Student: The target is an Lrp/AsnC family transcriptional regulator from Thermoprotei: MSALINFITTAKVKRAVESERRETLRRVVAFVLATIRTGKEYDVVEEVRKIEGVKEVFITYGVWDALIRVEVSSLSELDKVVTQIRGVEGVEYTTTLVGV

The starting antibody Fv, numbered sequentially along each chain, is: VH: QVQLVESGGGVVRPGRSLRLSCAASGFTFSSYNMNWVRQAPGKGLEWVAYIRSNGNKKYYRDSVKGRFTISRDDSKNTLYLQMNSLRTEDTAVYYCARLNIIISYGVAEVVGMDVWGLGTTVTVSS VL: DIVMTQSPLSLSVTPGEPASISCRSSQSLELIPGMNLLDWYLQKPGHSPQLLIYLASNRFSGVPDRFSGSGSGTEYTLKISRVEAEDVGVYYCMQIHQVPFTFGQGTKLEIK

The predicted pose of the binder on its target:
């Protein structure tokens, strides 16, 4: 996995978050950081992208293995999405950071 | 008290192997990601390898891939670095370092390498 | 690989005077808005490195408040408001945004 691919992905996430903050005064934006079992990265990305409320999924190469941007209408909906993400085979740990 | 103690360094000829050990105490070793960092004489710090707390992800700097293997034995609270096919440019003090990530409800803090050992010296010379 | 470039590489400071060290990365270290995966370390003569600043601006436990970190993206600064004798050593920035994790070249701080 090349640093170039990761950086392009990171820059897109940064711009998307800034835009979404201006547009989502009426909704919840969260970032889910996940660790993924070796060899399951592609499968996890495919499955997580299908979950309603998940807007973007990026593979990362460091402390975490994936960055997942979630947009939902409430904190209770966020909890449901996080539960679904955790239920994907290969997802080991997640932590959720909520935008204000 | 939280402590990391490296051992296993020495003087070897190129092409030989060494295994470094890092004994952890005073904290729950199995909960932490771990690193090896080295420093050649008179030079700066250089990251070598990283292992996740569950041992399932390992990363290496390119110059050591295929020669070095990072591993951990949580039952012994010990981190290892198996160094094969050693080269003169591998000469350095080798530190083990704990990477700390504090996870609390709704918050993650990536603290970085908050505990370091004293280092063990590896000299590779003809 | 993310290249970390420190400036200056050497710094000689009169005790009580401020010092400033910059660190530039070849790529952004921001993982999500506000999370810049950049550490600062100090290695005192004869000692192992010690953590000073994490996430670009957070002081680690026990680090005096005369140390402060700032910056985002590709440019970061460590400041010492009033240099003390015990601040002598080599300062490193380090990124943990992505592997391989990389250090700057180091900045040696000395007392005049």
């Amino acid at each position: 996995m090349s640093a170039l691919i990761n950086f392009i992905t990171t820059a897109k996430v940064k711009r998307a978050v800034e835009s979404e903050r201006r547009e989502t005064l009426r909704r919840v934006v969260a970032f889910v950081l996940a660790t993924i079992r070796t060899g399951k990265e592609y499968d996890v990305v495919e499955e997580v992208r299908k979950i309603e409320g998940v807007k973007e999924v990026f593979i990362t190469y460091g402390v975490w293995d994936a960055l997942i941007r979630v947009e939902v209408s409430s904190l209770s909906e966020l909890d449901k999405v996080v539960t679904q993400i955790r239920g994907v085979e290969g997802v080991e740990y997640t932590t959720t950071l909520v935008g204000v | 008290q939280v402590q990391l103690v490296e051992s296993g360094g020495g003087v070897v000829r190129p092409g030989r192997s060494l295994r470094l050990s890092c004994a952890a105490s005073g904290f729950t070793f199995s909960s932490y990601n771990m690193n090896w960092v080295r420093q050649a004489p008179g030079k700066g710090l250089e990251w070598v390898a990283y292992i996740r707390s569950n041992g399932n992800k390992k990363y290496y700097r390119d110059s050591v891939k295929g020669r070095f293997t990072i591993s951990r034995d949580d039952s012994k609270n010990t981190l290892y670095l198996q160094m094969n096919s050693l080269r003169t440019e591998d000469t350095a003090v080798y530190y083990c370092a704990r990477l700390n990530i504090i996870i609390s409800y709704g918050v993650a803090e990536v603290v970085g390498m908050d505990v370091w050992g004293l280092g063990t010296t590896v000299t590779v010379s003809s | 690989d993310i290249v970390m470039t420190q400036s200056p590489l050497s710094l000689s400071v009169t005790p009580g005077e401020p010092a400033s060290i910059s660190c530039r990365s070849s790529q952004s270290l921001e993982l999500i808005p506000g999370m810049n995966l950049l550490d600062w370390y100090l290695q005192k003569p004869g000692h192992s490195p010690q953590l000073l600043i994490y996430l670009a601006s957070n002081r680690f436990s026990g680090v005096p408040d005369r140390f402060s970190g700032s910056g985002s993206g590709t440019e970061y600064t460590l400041k010492i408001s009033r240099v003390e004798a015990e601040d002598v050593g080599v300062y490193y920035c380090m990124q943990i945004h992505q592997v391989p994790f990389t250090f700057g070249q180091g900045t040696k701080l000395e007392i005049k």

All structures and binding outcomes here are computed predictions, not experimental measurements.

What happens on mutating light-chain isoleucine 32 to leucine?

Tutor: The variant is predicted to bind more weakly, so isoleucine stays. From CDR-L1, Ile32 rests against a hydrophobic patch of target Phe31, Leu67 and Leu97. Leucine misses Leu97, the pose shifts, and other contacts come and go. The side chains are equal in size, so branching probably matters.

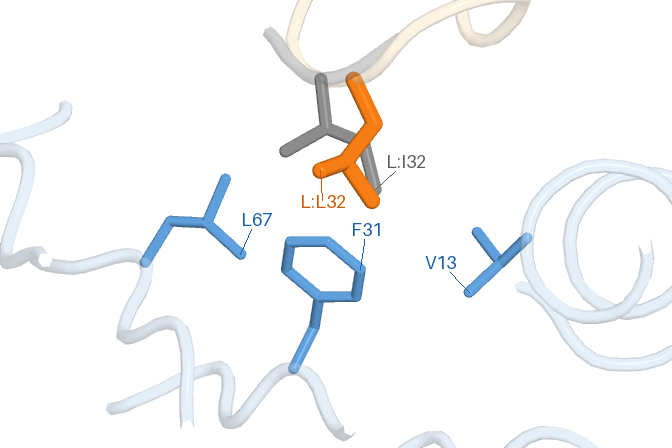
Light-chain isoleucine 32 (gray) to leucine (orange), with target Val13, Phe31 and Leu67 in blue. These views use one predicted model apiece and draw its polar contacts as dashes; the description keeps to bonds found in a majority of the models.

Student: What about heavy-chain glycine 106 to tyrosine with light-chain isoleucine 32 to valine?

Tutor: That pair is expected to help, and the variant becomes the working design. In CDR-H3, Tyr106 reaches target Val98, where glycine had no stable partner. Light-chain Val32 keeps target Phe31 and Leu67 but not Leu97. As the pose adjusts, heavy-chain Tyr105 forms a backbone-to-backbone hydrogen bond with target Thr96, and heavy-chain Ala108 meets target Trp64. A better-seated CDR-H3 may explain the gain, though neither mutation can be credited alone.

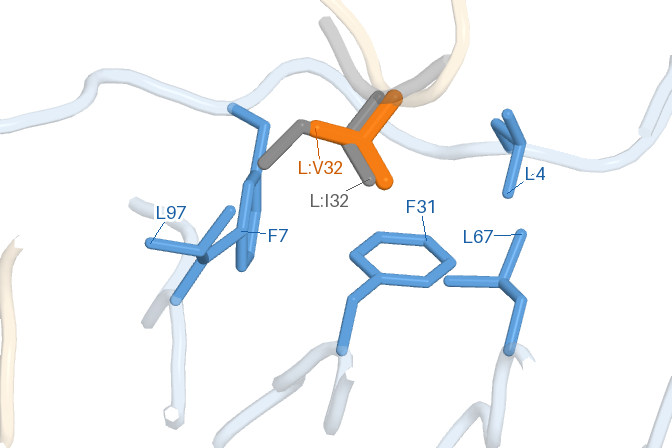
Light-chain isoleucine 32 to valine, with target Phe31, Leu67 and Leu97.

Student: And heavy-chain serine 104 to aspartate?

Tutor: Predicted binding is about the same, and serine is retained. Both residues hydrogen-bond to target Thr95 through their backbone, which may explain the tolerance, although heavy-chain Ile103 loses its contact with that threonine.

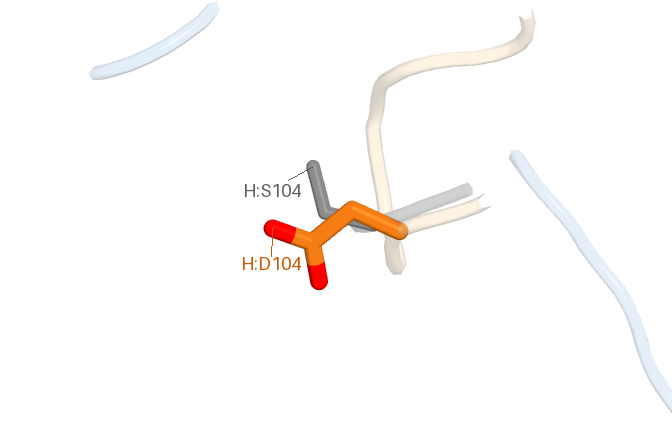
Heavy-chain serine 104 to aspartate, with no target residue near enough to draw.

Student: What does heavy-chain arginine 52 to isoleucine do?

Tutor: It is expected to hurt badly, so arginine stays. From CDR-H2, Arg52 hydrogen-bonds to the backbone of target Gly62 and Val63 and forms a salt bridge with target Asp65. Isoleucine's side chain has neither charge nor hydrogen-bond donors, and it finds no lasting contact. CDR-H3 also loses packing against target Thr95 and Val98.

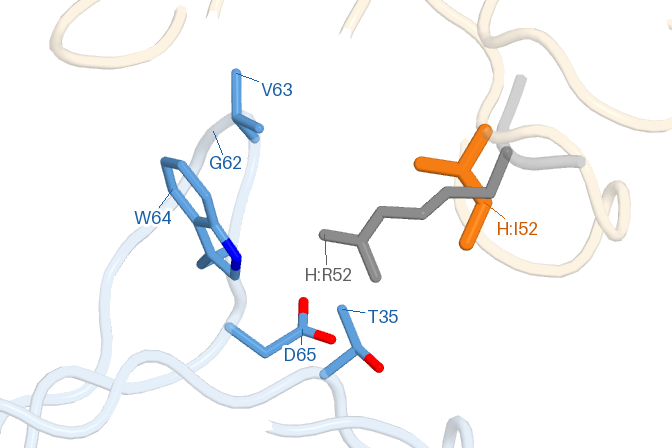
Heavy-chain arginine 52 to isoleucine, with target Gly62, Val63 and Asp65.

Student: How about heavy-chain serine 104 to threonine plus heavy-chain valine 107 to leucine?

Tutor: These are expected to make little difference, and neither is kept. Both CDR-H3 positions bond to target Thr95 through their main chain before and after, and the larger side chains find no new partners.

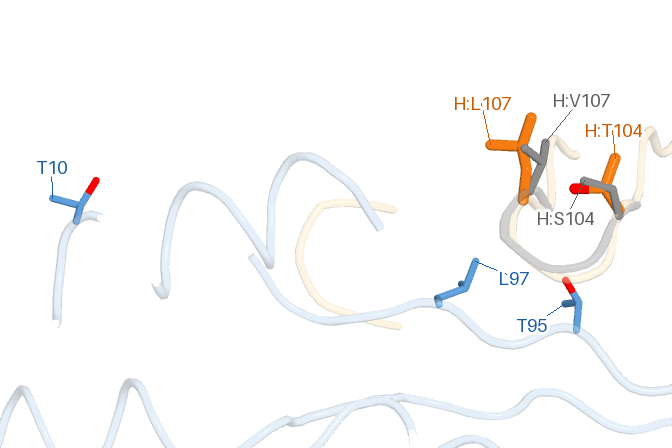
Heavy-chain valine 107 to leucine and serine 104 to threonine, with target Thr10, Thr95 and Leu97.

Student: And heavy-chain arginine 52 to leucine with light-chain valine 99 to threonine?

Tutor: This variant is predicted to bind far more weakly and is dropped. Heavy-chain Leu52 leans on target Thr35, but arginine's hydrogen bonds and salt bridge are gone, and the pose moves. In CDR-L3, Thr99 keeps the backbone pairing with target Tyr61 and trades valine's packing there for another hydrogen bond. Given the isoleucine result, losing arginine is the likelier cause, though threonine may contribute.

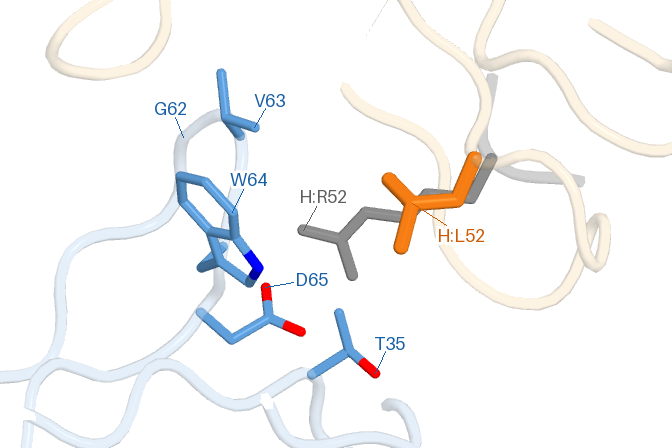
Heavy-chain arginine 52 to leucine, with target Thr35, Gly62, Val63 and Asp65.

Student: What comes of leucine 99 to tryptophan and tyrosine 106 to glutamate, both in the heavy chain?

Tutor: Together they are expected to hurt, leaving the working design unchanged. At the start of CDR-H3, Trp99 presses on target Val63, which leucine only grazed. Heavy-chain Glu106, however, loses target Val98, and in the shifted pose heavy-chain Tyr105 no longer pairs with target Thr96. A carboxylate is a poor partner for valine, but tryptophan's bulk could also be displacing the loop.

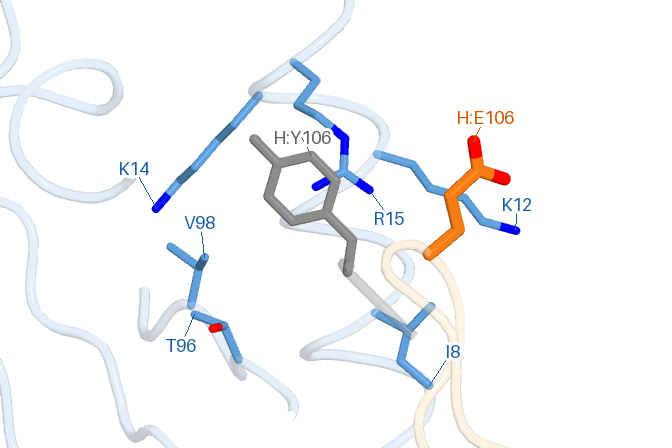
Heavy-chain tyrosine 106 to glutamate, with target Lys12, Lys14, Arg15, Thr96 and Val98.

Student: What about light-chain valine 99 to isoleucine?

Tutor: Weaker binding is predicted, so valine remains. The backbone pairing with target Tyr61 survives, but the packing against it is lost, and light-chain Phe101 leaves target Gly62. Even one extra carbon seems to spoil the fit against this target loop.

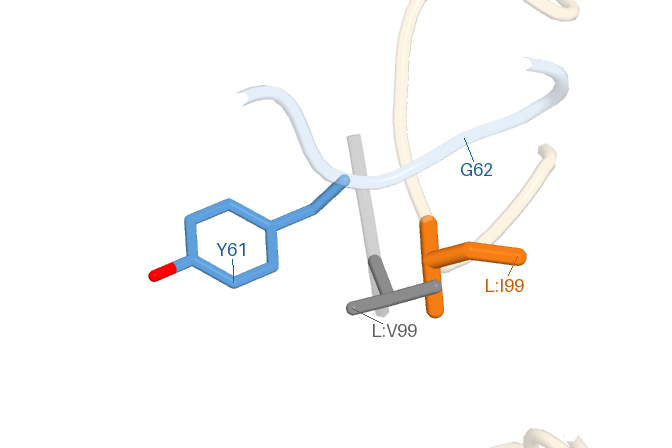
Light-chain valine 99 to isoleucine, with target Tyr61 and Gly62.

Student: And heavy-chain arginine 52 to lysine with light-chain proline 33 to phenylalanine?

Tutor: The variant is predicted to bind much more weakly, and neither mutation is carried forward. Lysine keeps the salt bridge to target Asp65 and the bond to Gly62, but loses the bond to Val63. In CDR-L1, Phe33 keeps proline's contact with target Phe31 and adds Leu97, Val98 and Gly99. Lysine's single amine may be unable to replace arginine's broad guanidinium group, or the light-chain loop may need proline's rigidity.

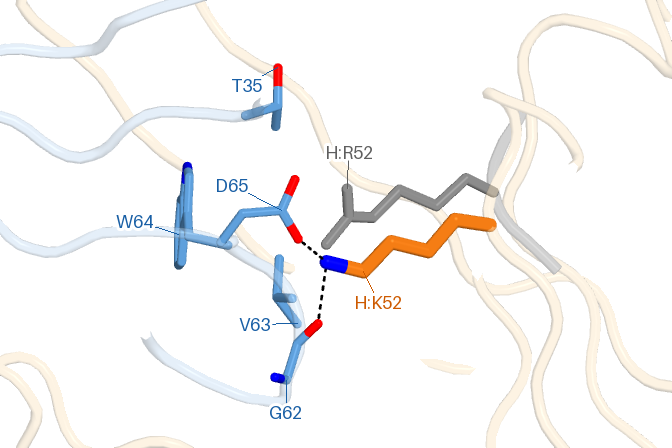
Heavy-chain arginine 52 to lysine, with target Gly62, Val63 and Asp65.

Student: How does heavy-chain arginine 52 to aspartate fare?

Tutor: It is expected to hurt greatly and is set aside. Aspartate holds no stable contact, and its negative charge is probably unwelcome near target Asp65. Nearby, heavy-chain Asn56 and Lys57 both lose hold of target Thr38.

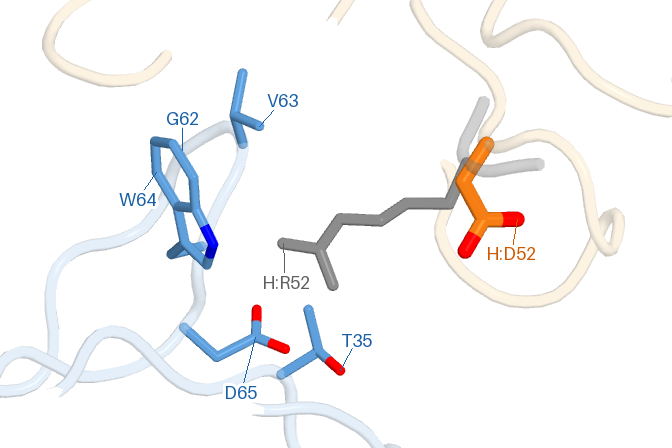
Heavy-chain arginine 52 to aspartate, with target Gly62, Val63 and Asp65.

Student: What about heavy-chain tyrosine 105 to asparagine with light-chain proline 33 to leucine?

Tutor: This pair is predicted to bind more weakly, so the working design stands. Heavy-chain Asn105 keeps the backbone bonds to target Thr95 and Thr96 and adds a hydrogen bond to Arg86. Light-chain Leu33 leaves target Phe31 and only brushes Val100. Meanwhile, target Trp64 loses contact with heavy-chain Ala108 and Val110 and light-chain Leu31. That lost hydrophobic packing plausibly outweighs the new bond, whichever mutation causes it.

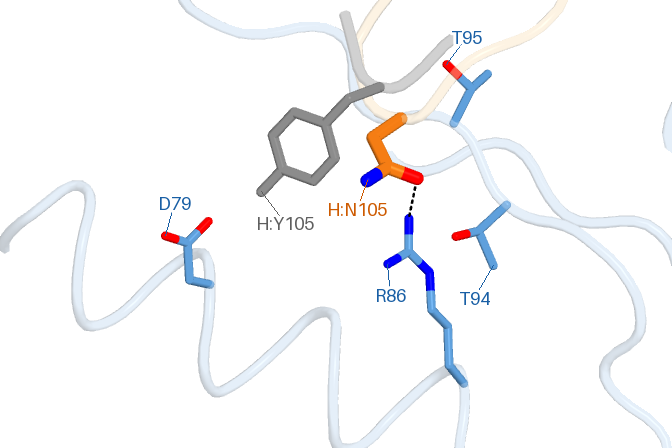
Heavy-chain tyrosine 105 to asparagine, with target Asp79, Arg86, Thr94 and Thr95.

Student: And heavy-chain lysine 57 to valine with heavy-chain isoleucine 101 to tryptophan?

Tutor: Far weaker binding is predicted, and both are discarded. From CDR-H2, Lys57 forms salt bridges with target Glu41 and Asp65, bonds to the backbone of Ile36 and lies against Thr38. Valine, short and uncharged, merely skims the last two. In CDR-H3, Trp101 extends isoleucine's contact with target Val63 to Thr35, Trp64 and Tyr93, but the pose shifts and other residues of the loop lose target Thr96 and Trp64. Lost charge pairing and crowding could both be responsible.

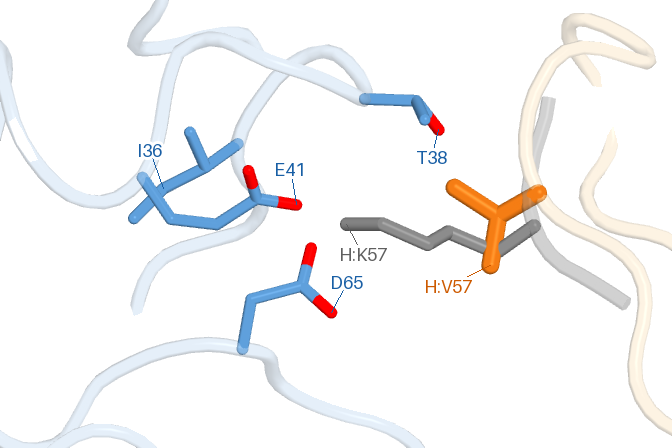
Heavy-chain lysine 57 to valine, with target Ile36, Thr38, Glu41 and Asp65.

Student: What happens with heavy-chain lysine 57 to asparagine and light-chain proline 33 to leucine?

Tutor: They are expected to hurt, so lysine and proline stay. In a shifted pose, heavy-chain Asn57 bonds to the backbone of target Ile36 and Thr38 but cannot form the salt bridges. Light-chain Leu33 this time contacts target Phe31, Leu97 and Gly99. Neutral hydrogen bonds may be a poor substitute for charge beside two acidic residues, although losing proline could matter too.

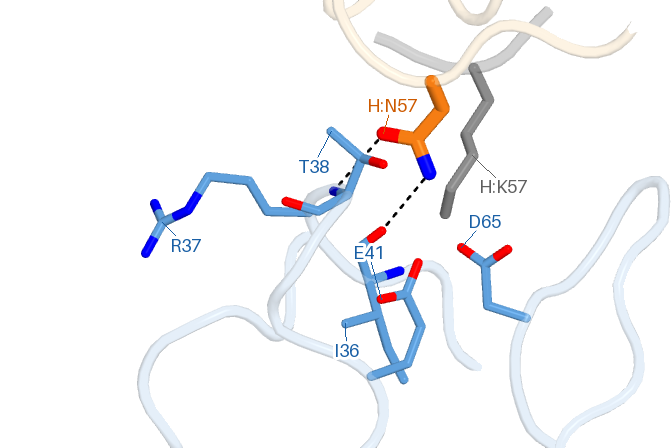
Heavy-chain lysine 57 to asparagine, with target Ile36, Thr38, Glu41 and Asp65.

Student: How about heavy-chain valine 107 to serine with heavy-chain alanine 108 to valine?

Tutor: This variant is predicted to bind more tightly and becomes the working design. Where alanine touched only target Trp64, heavy-chain Val108 also reaches target Ile8 and Leu97. Heavy-chain Ser107 gives up the backbone bond to target Thr95 and just grazes Phe7 and Ile8. The pose changes, with the heavy chain gaining contacts at target Thr35, Val63 and Trp64 while losing those at Thr96 and Val98. Fuller hydrophobic packing is a plausible reason, but neither mutation is tried alone.

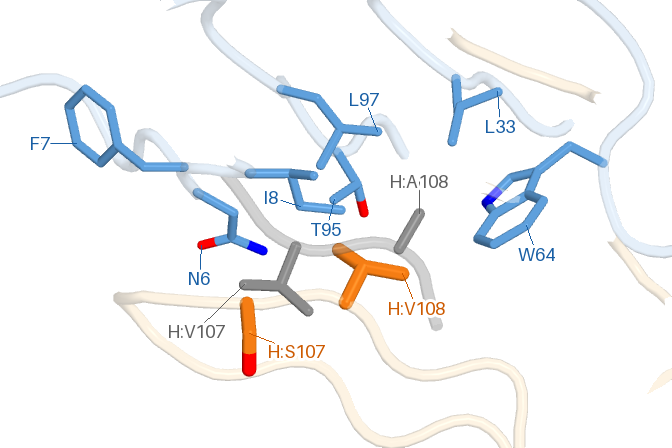
Heavy-chain alanine 108 to valine and valine 107 to serine, with target Phe7, Ile8, Trp64, Thr95 and Leu97.

Student: And heavy-chain isoleucine 103 to glutamine?

Tutor: It is expected to help, and it joins the working design. In CDR-H3, Ile103 made only glancing contact with target Asn6 and Thr95. Glutamine hydrogen-bonds to target Trp64 and lies against Tyr93, so its longer reach and polar tip seem to suit this spot. As the pose adjusts, heavy-chain Tyr59 meets target Tyr61 and Gly62, and heavy-chain Ser104 bonds to target Thr95, while some packing at target Val63, Trp64 and Leu97 is lost.

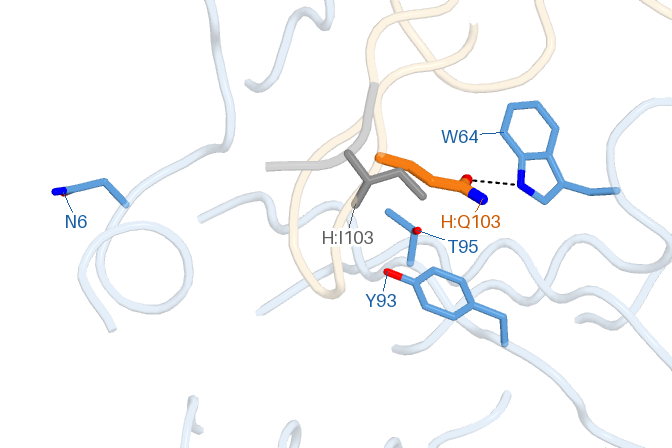
Heavy-chain isoleucine 103 to glutamine, with target Asn6, Trp64, Tyr93 and Thr95.

Student: Which design is best overall?

Tutor: That last variant, which is predicted to bind far more tightly than the start, with a confidently modelled interface. It carries heavy-chain Gln103, Tyr106, Ser107 and Val108, and light-chain Val32. Its sequence is: VH: QVQLVESGGGVVRPGRSLRLSCAASGFTFSSYNMNWVRQAPGKGLEWVAYIRSNGNKKYYRDSVKGRFTISRDDSKNTLYLQMNSLRTEDTAVYYCARLNIIQSYYSVEVVGMDVWGLGTTVTVSS VL: DIVMTQSPLSLSVTPGEPASISCRSSQSLELVPGMNLLDWYLQKPGHSPQLLIYLASNRFSGVPDRFSGSGSGTEYTLKISRVEAEDVGVYYCMQIHQVPFTFGQGTKLEIK

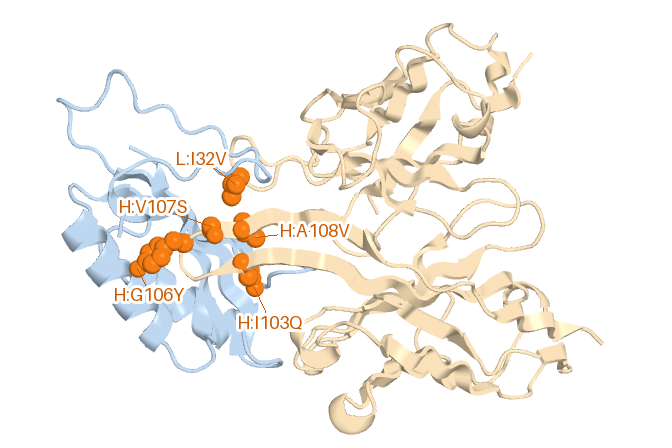
The final complex, with the target in pale blue, the binder in pale orange and the mutated side chains as orange spheres.

Student: So what does this target want from a binder?

Tutor: Most clearly, the predictions favor arginine at heavy-chain 52, joining target Asp65 and the backbone of Gly62 and Val63. They also favor lysine at heavy-chain 57, facing target Glu41 and Asp65, though that evidence comes from paired mutations.

In CDR-H3, they favor glutamine at 103 for target Trp64 and Tyr93, and compact hydrophobic residues at 108 and 110 against Trp64. Heavy-chain Tyr106, Ser107 and Val108 are supported only as parts of pairs, while 104 bonds through its backbone and tolerates aspartate or threonine. In the light chain, the preferred design sets Val32 and Pro33 against target Phe31, and Val99 against target Tyr61.

The predictions argue against removing either CDR-H2 positive charge, and against leucine at light-chain 32 or isoleucine at light-chain 99. Extra contacts from bulky side chains do not rescue the variants that give up polar anchors.